The binder covers a mostly helical surface on an HMA2 domain-containing protein from Anaerobiospirillum. The patch runs from target Thr76 to His97, with Leu90, Leu91, His93 and Glu94 along one helical face. Beside it lie the strand residues Leu26, Ile27 and Arg30 and the loop residue Pro28.

Target sequence: MSLLKSLIPAKTKANYIVSQVEVASLIPGRLRVICKALKTDADLRRQVEEQLQSVGAISSYKINDITGSVLIHYETEKVSKDKFLTELLLLAHEKLHKARA

The binder is a nanobody of 121 residues, numbered sequentially along the chain rather than by an antibody scheme.

Starting design: QVQLVESGGGLVQAGGSLRLSCAASGFTSNAWIAAWYRQAPGKEREWVAAILLDSGATRYADSVKGRFTISRDNAKNTVYLQMNSLKPEDTAVYYCNVEVAINPDSVEQYWGQGTQVTVSA

A model of the two together, with the target as the first chain:
Amino acid sequence: MSLLKSLIPAKTKANYIVSQVEVASLIPGRLRVICKALKTDADLRRQVEEQLQSVGAISSYKINDITGSVLIHYETEKVSKDKFLTELLLLAHEKLHKARA
Amino acid sequence: QVQLVESGGGLVQAGGSLRLSCAASGFTSNAWIAAWYRQAPGKEREWVAAILLDSGATRYADSVKGRFTISRDNAKNTVYLQMNSLKPEDTAVYYCNVEVAINPDSVEQYWGQGTQVTVSA
Repeated sequence: MSLLKSLIPAKTKANYIVSQVEVASLIPGRLRVICKALKTDADLRRQVEEQLQSVGAISSYKINDITGSVLIHYETEKVSKDKFLTELLLLAHEKLHKARA
Repeated sequence: QVQLVESGGGLVQAGGSLRLSCAASGFTSNAWIAAWYRQAPGKEREWVAAILLDSGATRYADSVKGRFTISRDNAKNTVYLQMNSLKPEDTAVYYCNVEVAINPDSVEQYWGQGTQVTVSA
């Protein structure tokens, strides 16, 4: 996914990612999203893993290829220092509360 | 037990301003995000704005961006919504919501009773 390149502003990157997923849950330290494309797109999976590995505040992640679930653990004390994660969490919160159905 | 009390609602003419307050009492040390919602008669509740309580980072719904400002004063356990350039379509009951981490695996959401905002043409 070329939009995950390091030259893209953090807010733009986060907005694009959230537009492509469903947000399943969000609590301090843990975010779960569903990206159905991950079930069939190995290039996307590799790009997602590279992005997650590049974010220092993310302590671990798990991708389930059968369901498209991505479970992300992040260090809450590091959020304020990471613009991408800050924007991702706010966007996810908005989407979670809009996708009530 | 966390209790939230909204205040600052009222009747205002279009173009006017109001400042809503949401004062939290009780156990709030693990509160991590606060948000304002609104619900107009016959409509579904709408997410308006959110703030990360630690950093102060904010996000707004497109319908209010540039006109509304969410802020917090952590020392007073209070969240604010400054509403400028009000329009009749902003008329709604406004609710404050705070999410509190109960333990490493769960959050609890707390809601205020709501405060009425009415914007006349």

None of these binders was made or assayed, so every structure and binding effect is a prediction. Each mutant is built on the working design, the best so far, and compared with it.

## Mutant 1: positions 99 and 105

With serine in place of Glu99 and glutamate in place of Asp105, both in CDR3, the modelled interaction gets much weaker. Binder Glu99 hydrogen-bonds to target His93 and His97, whereas the shorter serine reaches only His93. Glu105 keeps the salt bridge to target Arg30 but loses the backbone hydrogen bond. Framework Trp47 also loses its hydrogen bond to His93. Either substitution could be responsible.

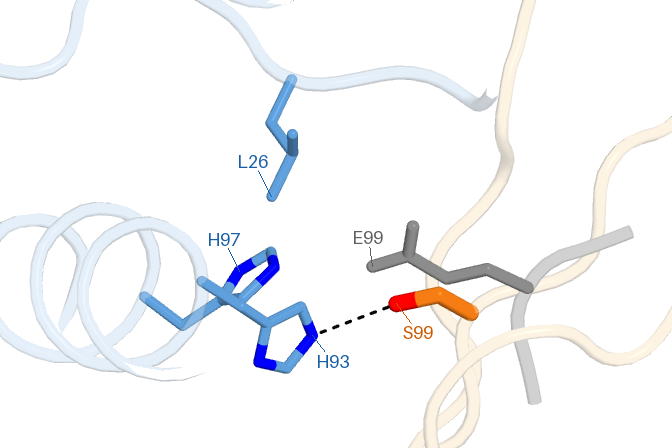
Serine in place of Glu99 near target Leu26, His93 and His97, with the old side chain gray, the new one orange and target residues blue. Dashes in these pictures mark polar contacts in a single prediction; a bond that most other predictions lack is treated as absent in the text.

## Mutant 2: position 59

Lysine in place of Arg59, in CDR2, weakens the modelled interaction. Both side chains lie against target Leu90 and Leu91, but the salt bridge moves from Glu94 to Glu87. Positive charge alone seems insufficient, and arginine's broad guanidinium group may fit better between these acids.

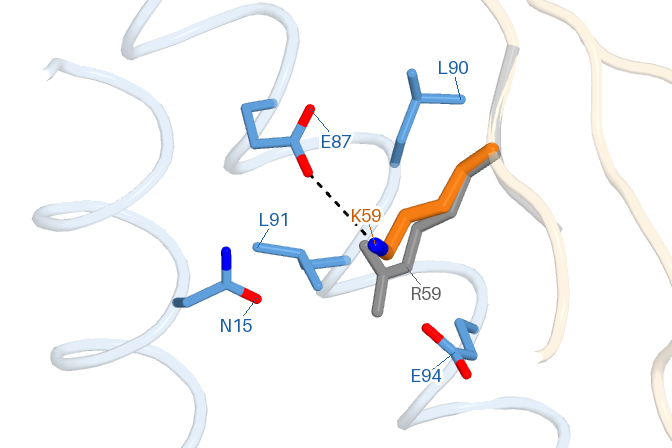
Lysine in place of Arg59, with target Glu87, Leu90, Leu91 and Glu94.

## Mutant 3: position 33

Glutamate in place of Ile33, in CDR1, leaves the modelled interaction far weaker. The isoleucine rests against target His93, while the mutant cannot be placed reliably on the target. Burying a charge at a nonpolar contact is a plausible cause.

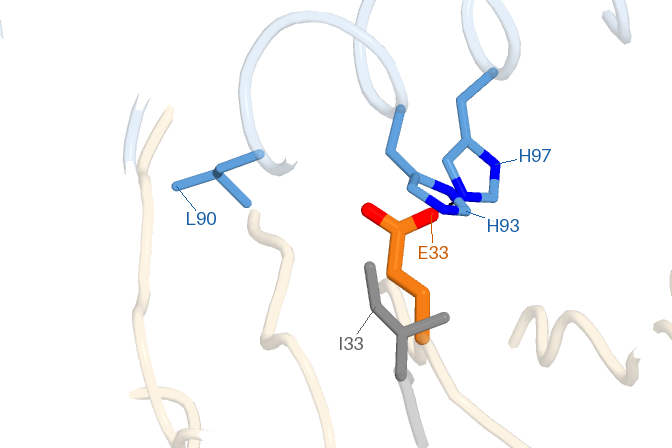
Glutamate in place of Ile33, with target Leu90, His93 and His97.

## Mutant 4: position 109

The modelled interaction weakens sharply with leucine in place of Gln109 in CDR3. Both residues only graze target His97, and binder Trp47 loses its bond to His93. Leucine removes a polar amide, but the contacts do not explain so large an effect.

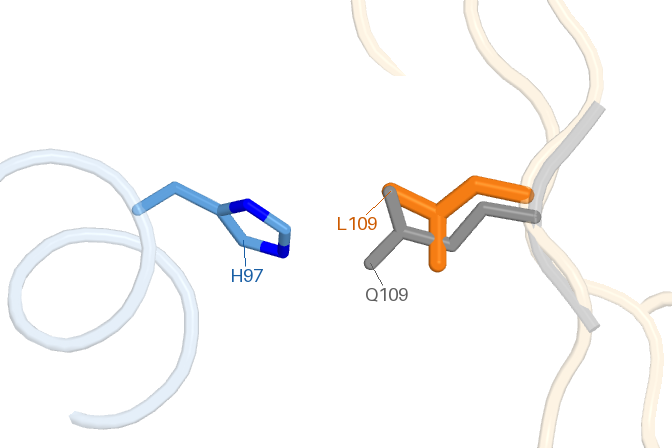
Leucine in place of Gln109, beside target His97.

## Mutant 5: position 55

Phenylalanine in place of Ser55, in CDR2, makes the modelled interaction much weaker. Serine touches target Ser80, and the ring adds Val79. However, the Trp47 bond goes, and binder Lys65 comes near the like charge of target Lys11. The bulky ring may nudge the binder out of position.

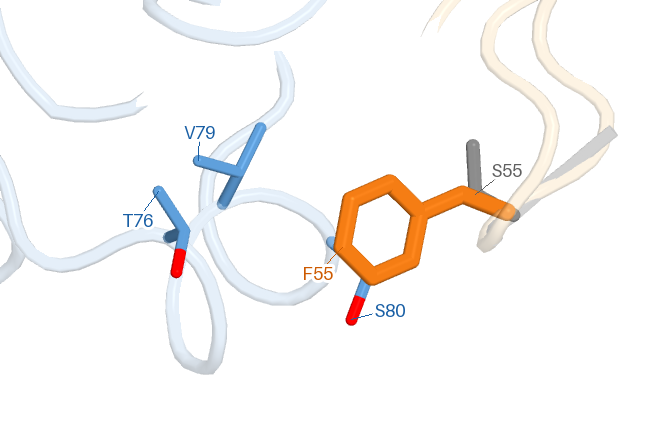
Phenylalanine in place of Ser55, with target Thr76, Val79 and Ser80.

## Mutant 6: position 33

With leucine in place of Ile33, the modelled interaction is weaker. Contact with target His93 survives, though binder Lys65 again approaches target Lys11. Since leucine is just as nonpolar, isoleucine's branching near the backbone may matter too.

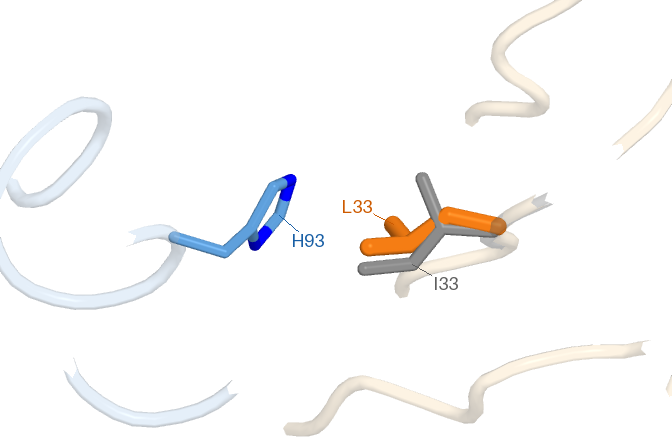
Leucine in place of Ile33, beside target His93.

## Mutant 7: positions 55 and 105

Tryptophan in place of Ser55, together with arginine in place of Asp105, greatly weakens the modelled interaction. No dependable binding arrangement emerges. Tryptophan brings bulk to the contact with target Ser80, and arginine puts a positive charge where aspartate pairs with target Arg30. Either could be disruptive.

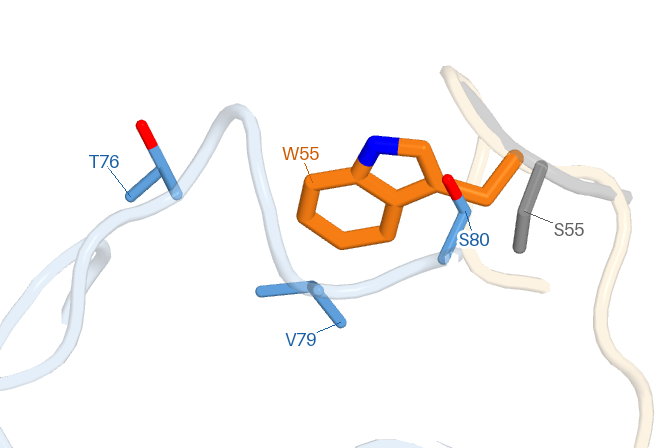
Tryptophan in place of Ser55, with target Thr76, Val79 and Ser80.

## Mutant 8: positions 32 and 59

This mutant has glutamate in place of Trp32 in CDR1 and histidine in place of Arg59, and its modelled interaction is far weaker. Its position on the target is uncertain. It gives up both the ring covering target Leu26, Ile27 and Pro28 and the long cation reaching Glu94, so the two costs cannot be separated.

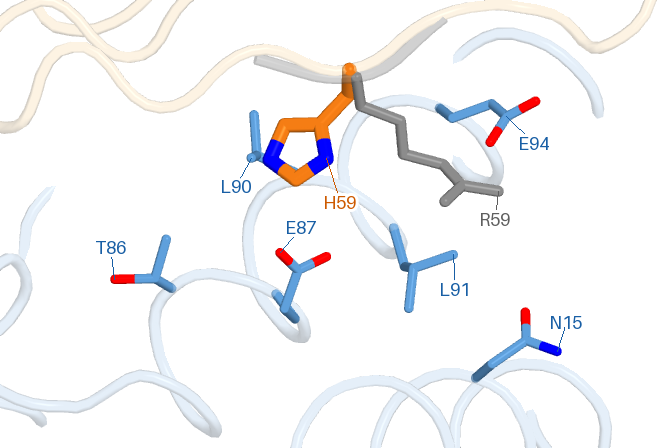
Histidine in place of Arg59, laid onto the earlier design's pose, with target Glu87, Leu90, Leu91 and Glu94.

## Mutant 9: position 50

Valine in place of Ala50, in CDR2, weakens the modelled interaction considerably. Alanine only brushes target Leu90 and His93. Valine presses against His93, and binder Trp47 loses its bond to that residue, which suggests there is little spare room here.

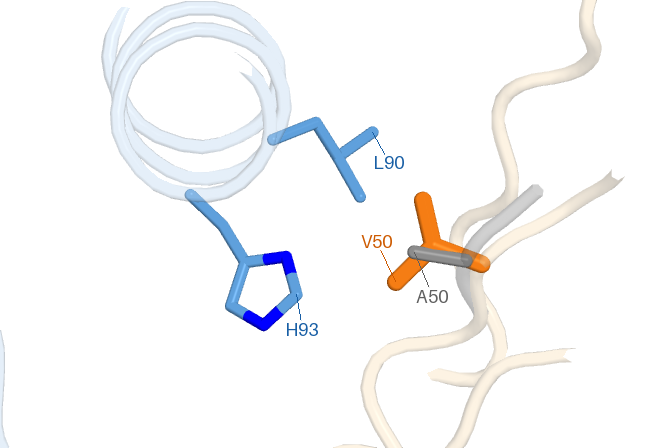
Valine in place of Ala50, with target Leu90 and His93.

## Mutant 10: position 109

Asparagine in place of Gln109 gives a weaker modelled interaction. Contact with target His97 stays marginal, the Trp47 bond is lost, and binder Lys65 nears target Lys11. The loss is smaller than with leucine, hinting that both polarity and length count.

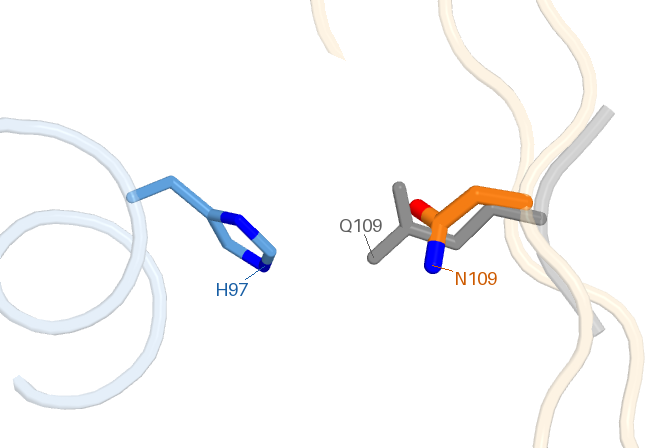
Asparagine in place of Gln109, beside target His97.

## Mutant 11: positions 50 and 101

With phenylalanine in place of Ala50 and tryptophan in place of Ala101 in CDR3, the modelled interaction becomes much weaker. The prediction settles on no trustworthy complex. The alanines sit by target His93 and Pro28 respectively, and a large ring could crowd either site.

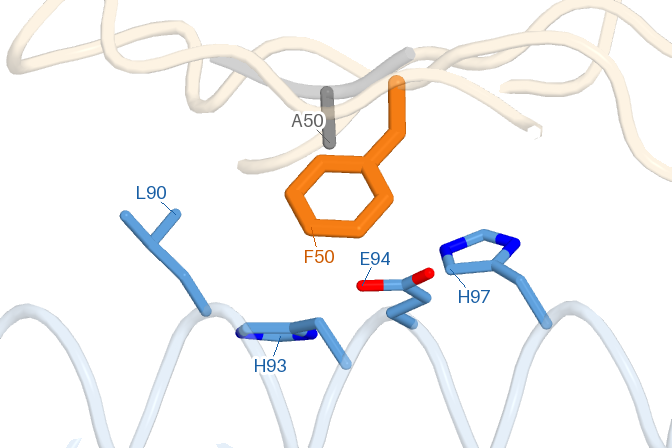
Phenylalanine in place of Ala50, with target Leu90, His93, Glu94 and His97.

## Mutant 12: positions 50 and 109

Proline in place of Ala50, combined with leucine in place of Gln109, weakens the modelled interaction. Proline settles against target Leu90, while leucine still only skims His97. The Trp47 bond survives and the loss is smaller than with Leu109 alone, so the compact proline may partly compensate.

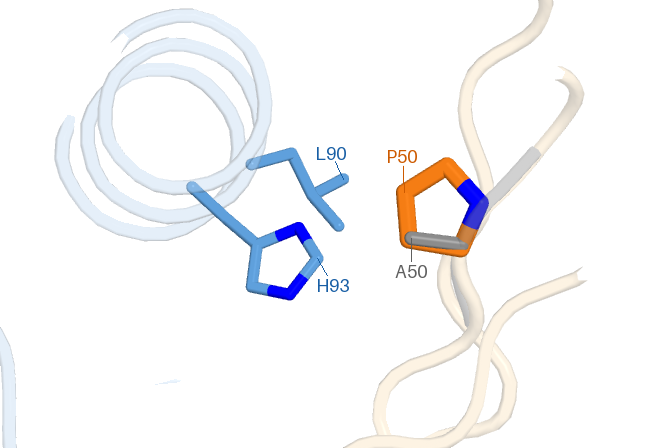
Proline in place of Ala50, with target Leu90 and His93.

## Mutant 13: positions 52 and 58

The modelled interaction is much weaker with isoleucine in place of Leu52 and leucine in place of Thr58, both in CDR2. Residue 52 still meets target Leu90, and residue 58 remains peripheral. Binder Asp54 and Ala57 gain contacts with target Thr76 and Ser80, but Ser55 leaves Ser80, the Trp47 bond goes, and Arg59 approaches target Lys11. The loop seems to sit differently, though neither substitution can be singled out.

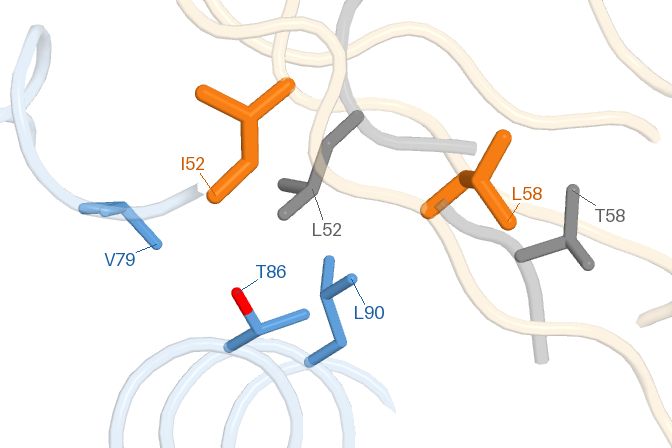
Isoleucine in place of Leu52 and leucine in place of Thr58, with target Val79, Thr86 and Leu90.

## Mutant 14: position 104

With lysine in place of Pro104, in CDR3, the modelled interaction gets stronger. Both residues make only glancing contact with target Ile27, so the contacts offer no explanation. Removing proline's backbone constraint may let the loop settle better. This mutant becomes the working design.

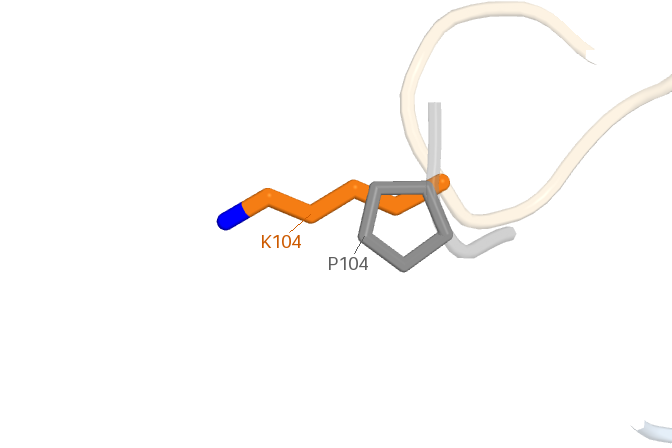
Lysine in place of Pro104, with no target residue close enough to be drawn.

## Mutant 15: position 57

Isoleucine in place of Ala57, in CDR2, makes the modelled interaction far weaker. Alanine lightly touches target Thr86 and Leu90, whereas the mutant has no reliable placement. A branched side chain probably does not fit so close to the helix.

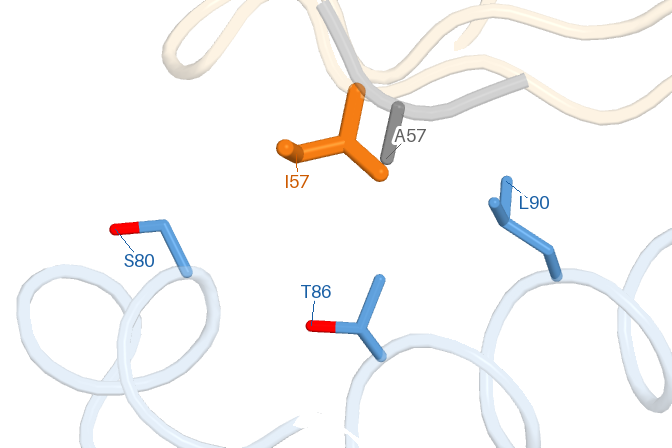
Isoleucine in place of Ala57, with target Ser80, Thr86 and Leu90.

## Mutant 16: positions 50 and 54

Leucine in place of Ala50 and threonine in place of Asp54, both in CDR2, weaken the modelled interaction greatly. Leucine reaches target His93, Glu94 and His97, while residue 54 has no lasting contact before or after. The binder shifts, gaining contacts through Trp32 and Tyr37 but losing the Trp47 bond and its contacts from Ser55 to target Ser80 and from Arg59 to target Leu91. Crowding at position 50 would fit the valine result, although threonine may contribute.

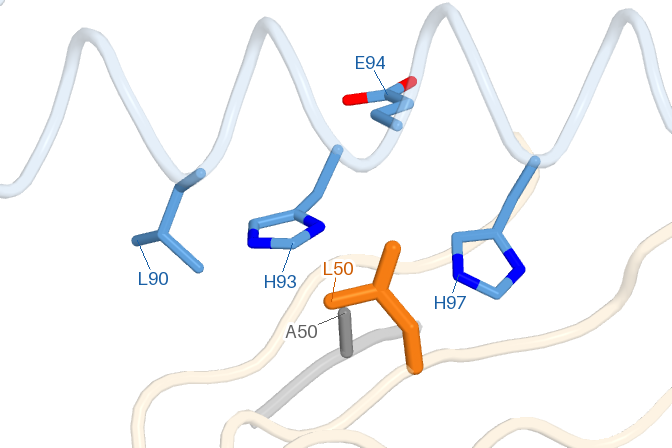
Leucine in place of Ala50, with target Leu90, His93, Glu94 and His97.

## Mutant 17: positions 35 and 58

Leucine in place of Ala35 in CDR1, with tyrosine in place of Thr58, strengthens the modelled interaction. Leucine turns a faint contact with target His93 into close packing, plausibly filling a gap, while tyrosine only grazes Thr86 and Leu90. Binder Trp32 now reaches His93 too, Leu52 meets target Val79, and Asp54 hydrogen-bonds to target Thr76.

The Trp47 bond and the backbone bond from Asp105 to target Arg30 are lost, so neither appears essential. Credit belongs to the pair of substitutions, and both join Lys104 in the working design.

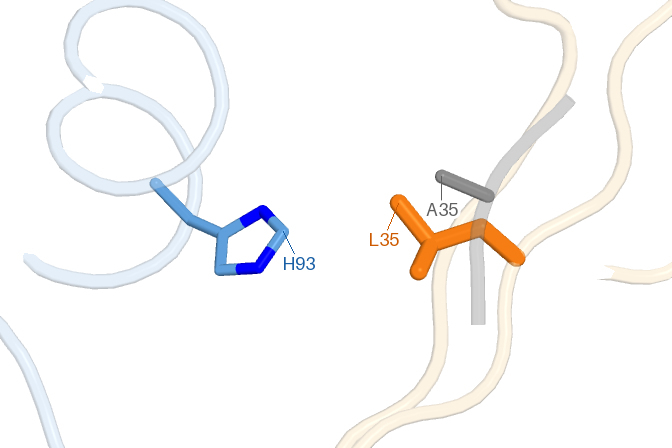
Leucine in place of Ala35, beside target His93.

## Mutant 18: position 55

The modelled interaction weakens with asparagine in place of Ser55. In the working design, serine nestles against target Glu77, Val79 and Ser80, with a backbone hydrogen bond to Ser80. Asparagine still touches Ser80 but bonds to Thr86 instead. Binder Trp32, Leu52 and Asp54 lose their contacts with target Ile27, Val79 and Thr76, respectively. Even modest extra size seems to unsettle the fit.

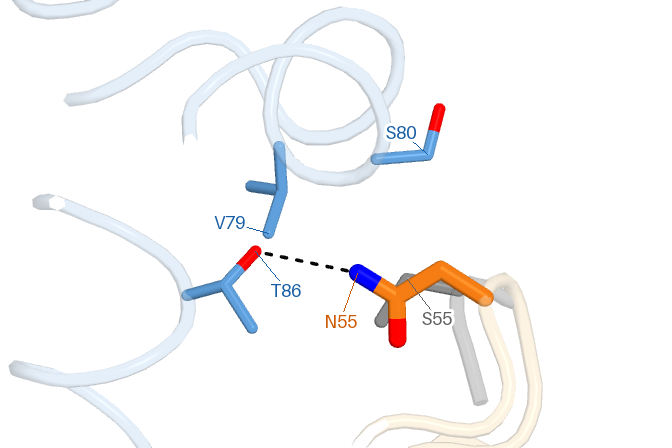
Asparagine in place of Ser55, with the old binder laid onto the new pose, near target Val79, Ser80 and Thr86.

## Mutant 19: position 107

Phenylalanine in place of Val107, in CDR3, leaves the modelled interaction much weaker. Valine lies against target Ile27, but the ring goes to His97 instead, and binder Trp32 also loses Ile27. Uncovering that hydrophobic residue is a likely cost.

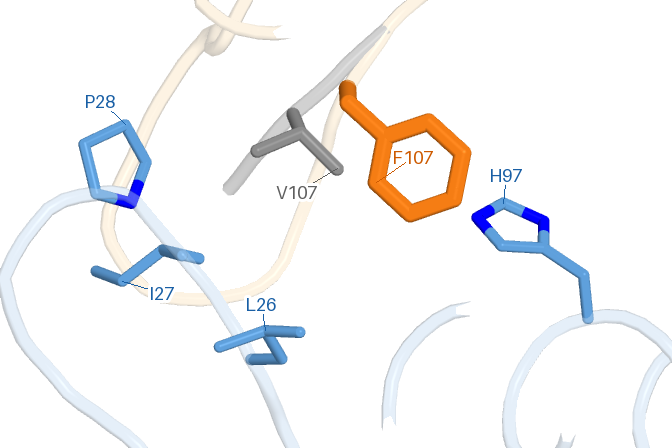
Phenylalanine in place of Val107, with target Leu26, Ile27, Pro28 and His97.

## What this target wants

The best design is mutant 17, with leucine in place of Ala35, tyrosine in place of Thr58 and lysine in place of Pro104. Its modelled interaction is stronger than the starting design's, and its interface is confidently predicted.

Final design: QVQLVESGGGLVQAGGSLRLSCAASGFTSNAWIALWYRQAPGKEREWVAAILLDSGAYRYADSVKGRFTISRDNAKNTVYLQMNSLKPEDTAVYYCNVEVAINKDSVEQYWGQGTQVTVSA

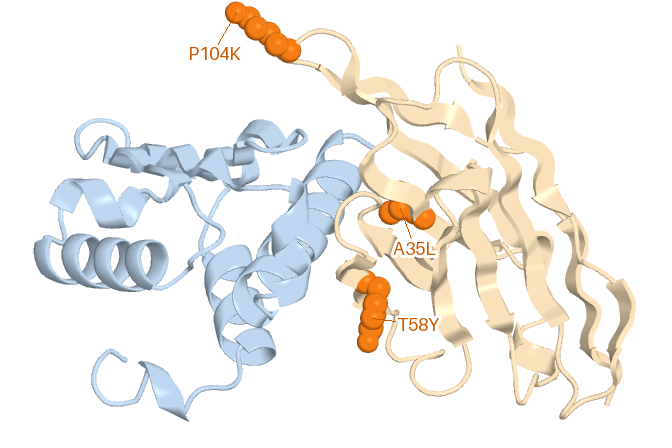
The whole final complex, with the target pale blue, the binder pale orange and the side chains that differ from the start as orange spheres.

The predictions favor a binder that surrounds target His93 with the nonpolar side chains of Trp32, Ile33 and Leu35, plus a hydrogen bond from Glu99. They also favor covering the target's Leu26, Ile27 and Pro28 patch with Trp32, Ala101 and a compact Val107, and meeting target Val79 and Leu90 with Leu52.

Among polar residues, arginine is preferred at binder position 59, where it crosses target Leu90 and Leu91 and pairs with Glu87 and Glu94. Glutamine is preferred at 109, where it hydrogen-bonds to target His97 in the final model. Binder Asp105 pairs with target Arg30, Asp62 pairs with target Lys11, and Asp54 bonds to target Thr76, though no mutant tests these alone. Lysine at 104 and tyrosine at 58 are worth keeping despite their scant direct contact, the tyrosine on evidence shared with Leu35.

The predictions argue against enlarging binder Ala50, Ser55, Ala57 or Val107, and against placing glutamate at 33. A light contact with this target does not necessarily mean there is room to grow, so added bulk is favored only where the surrounding packing survives.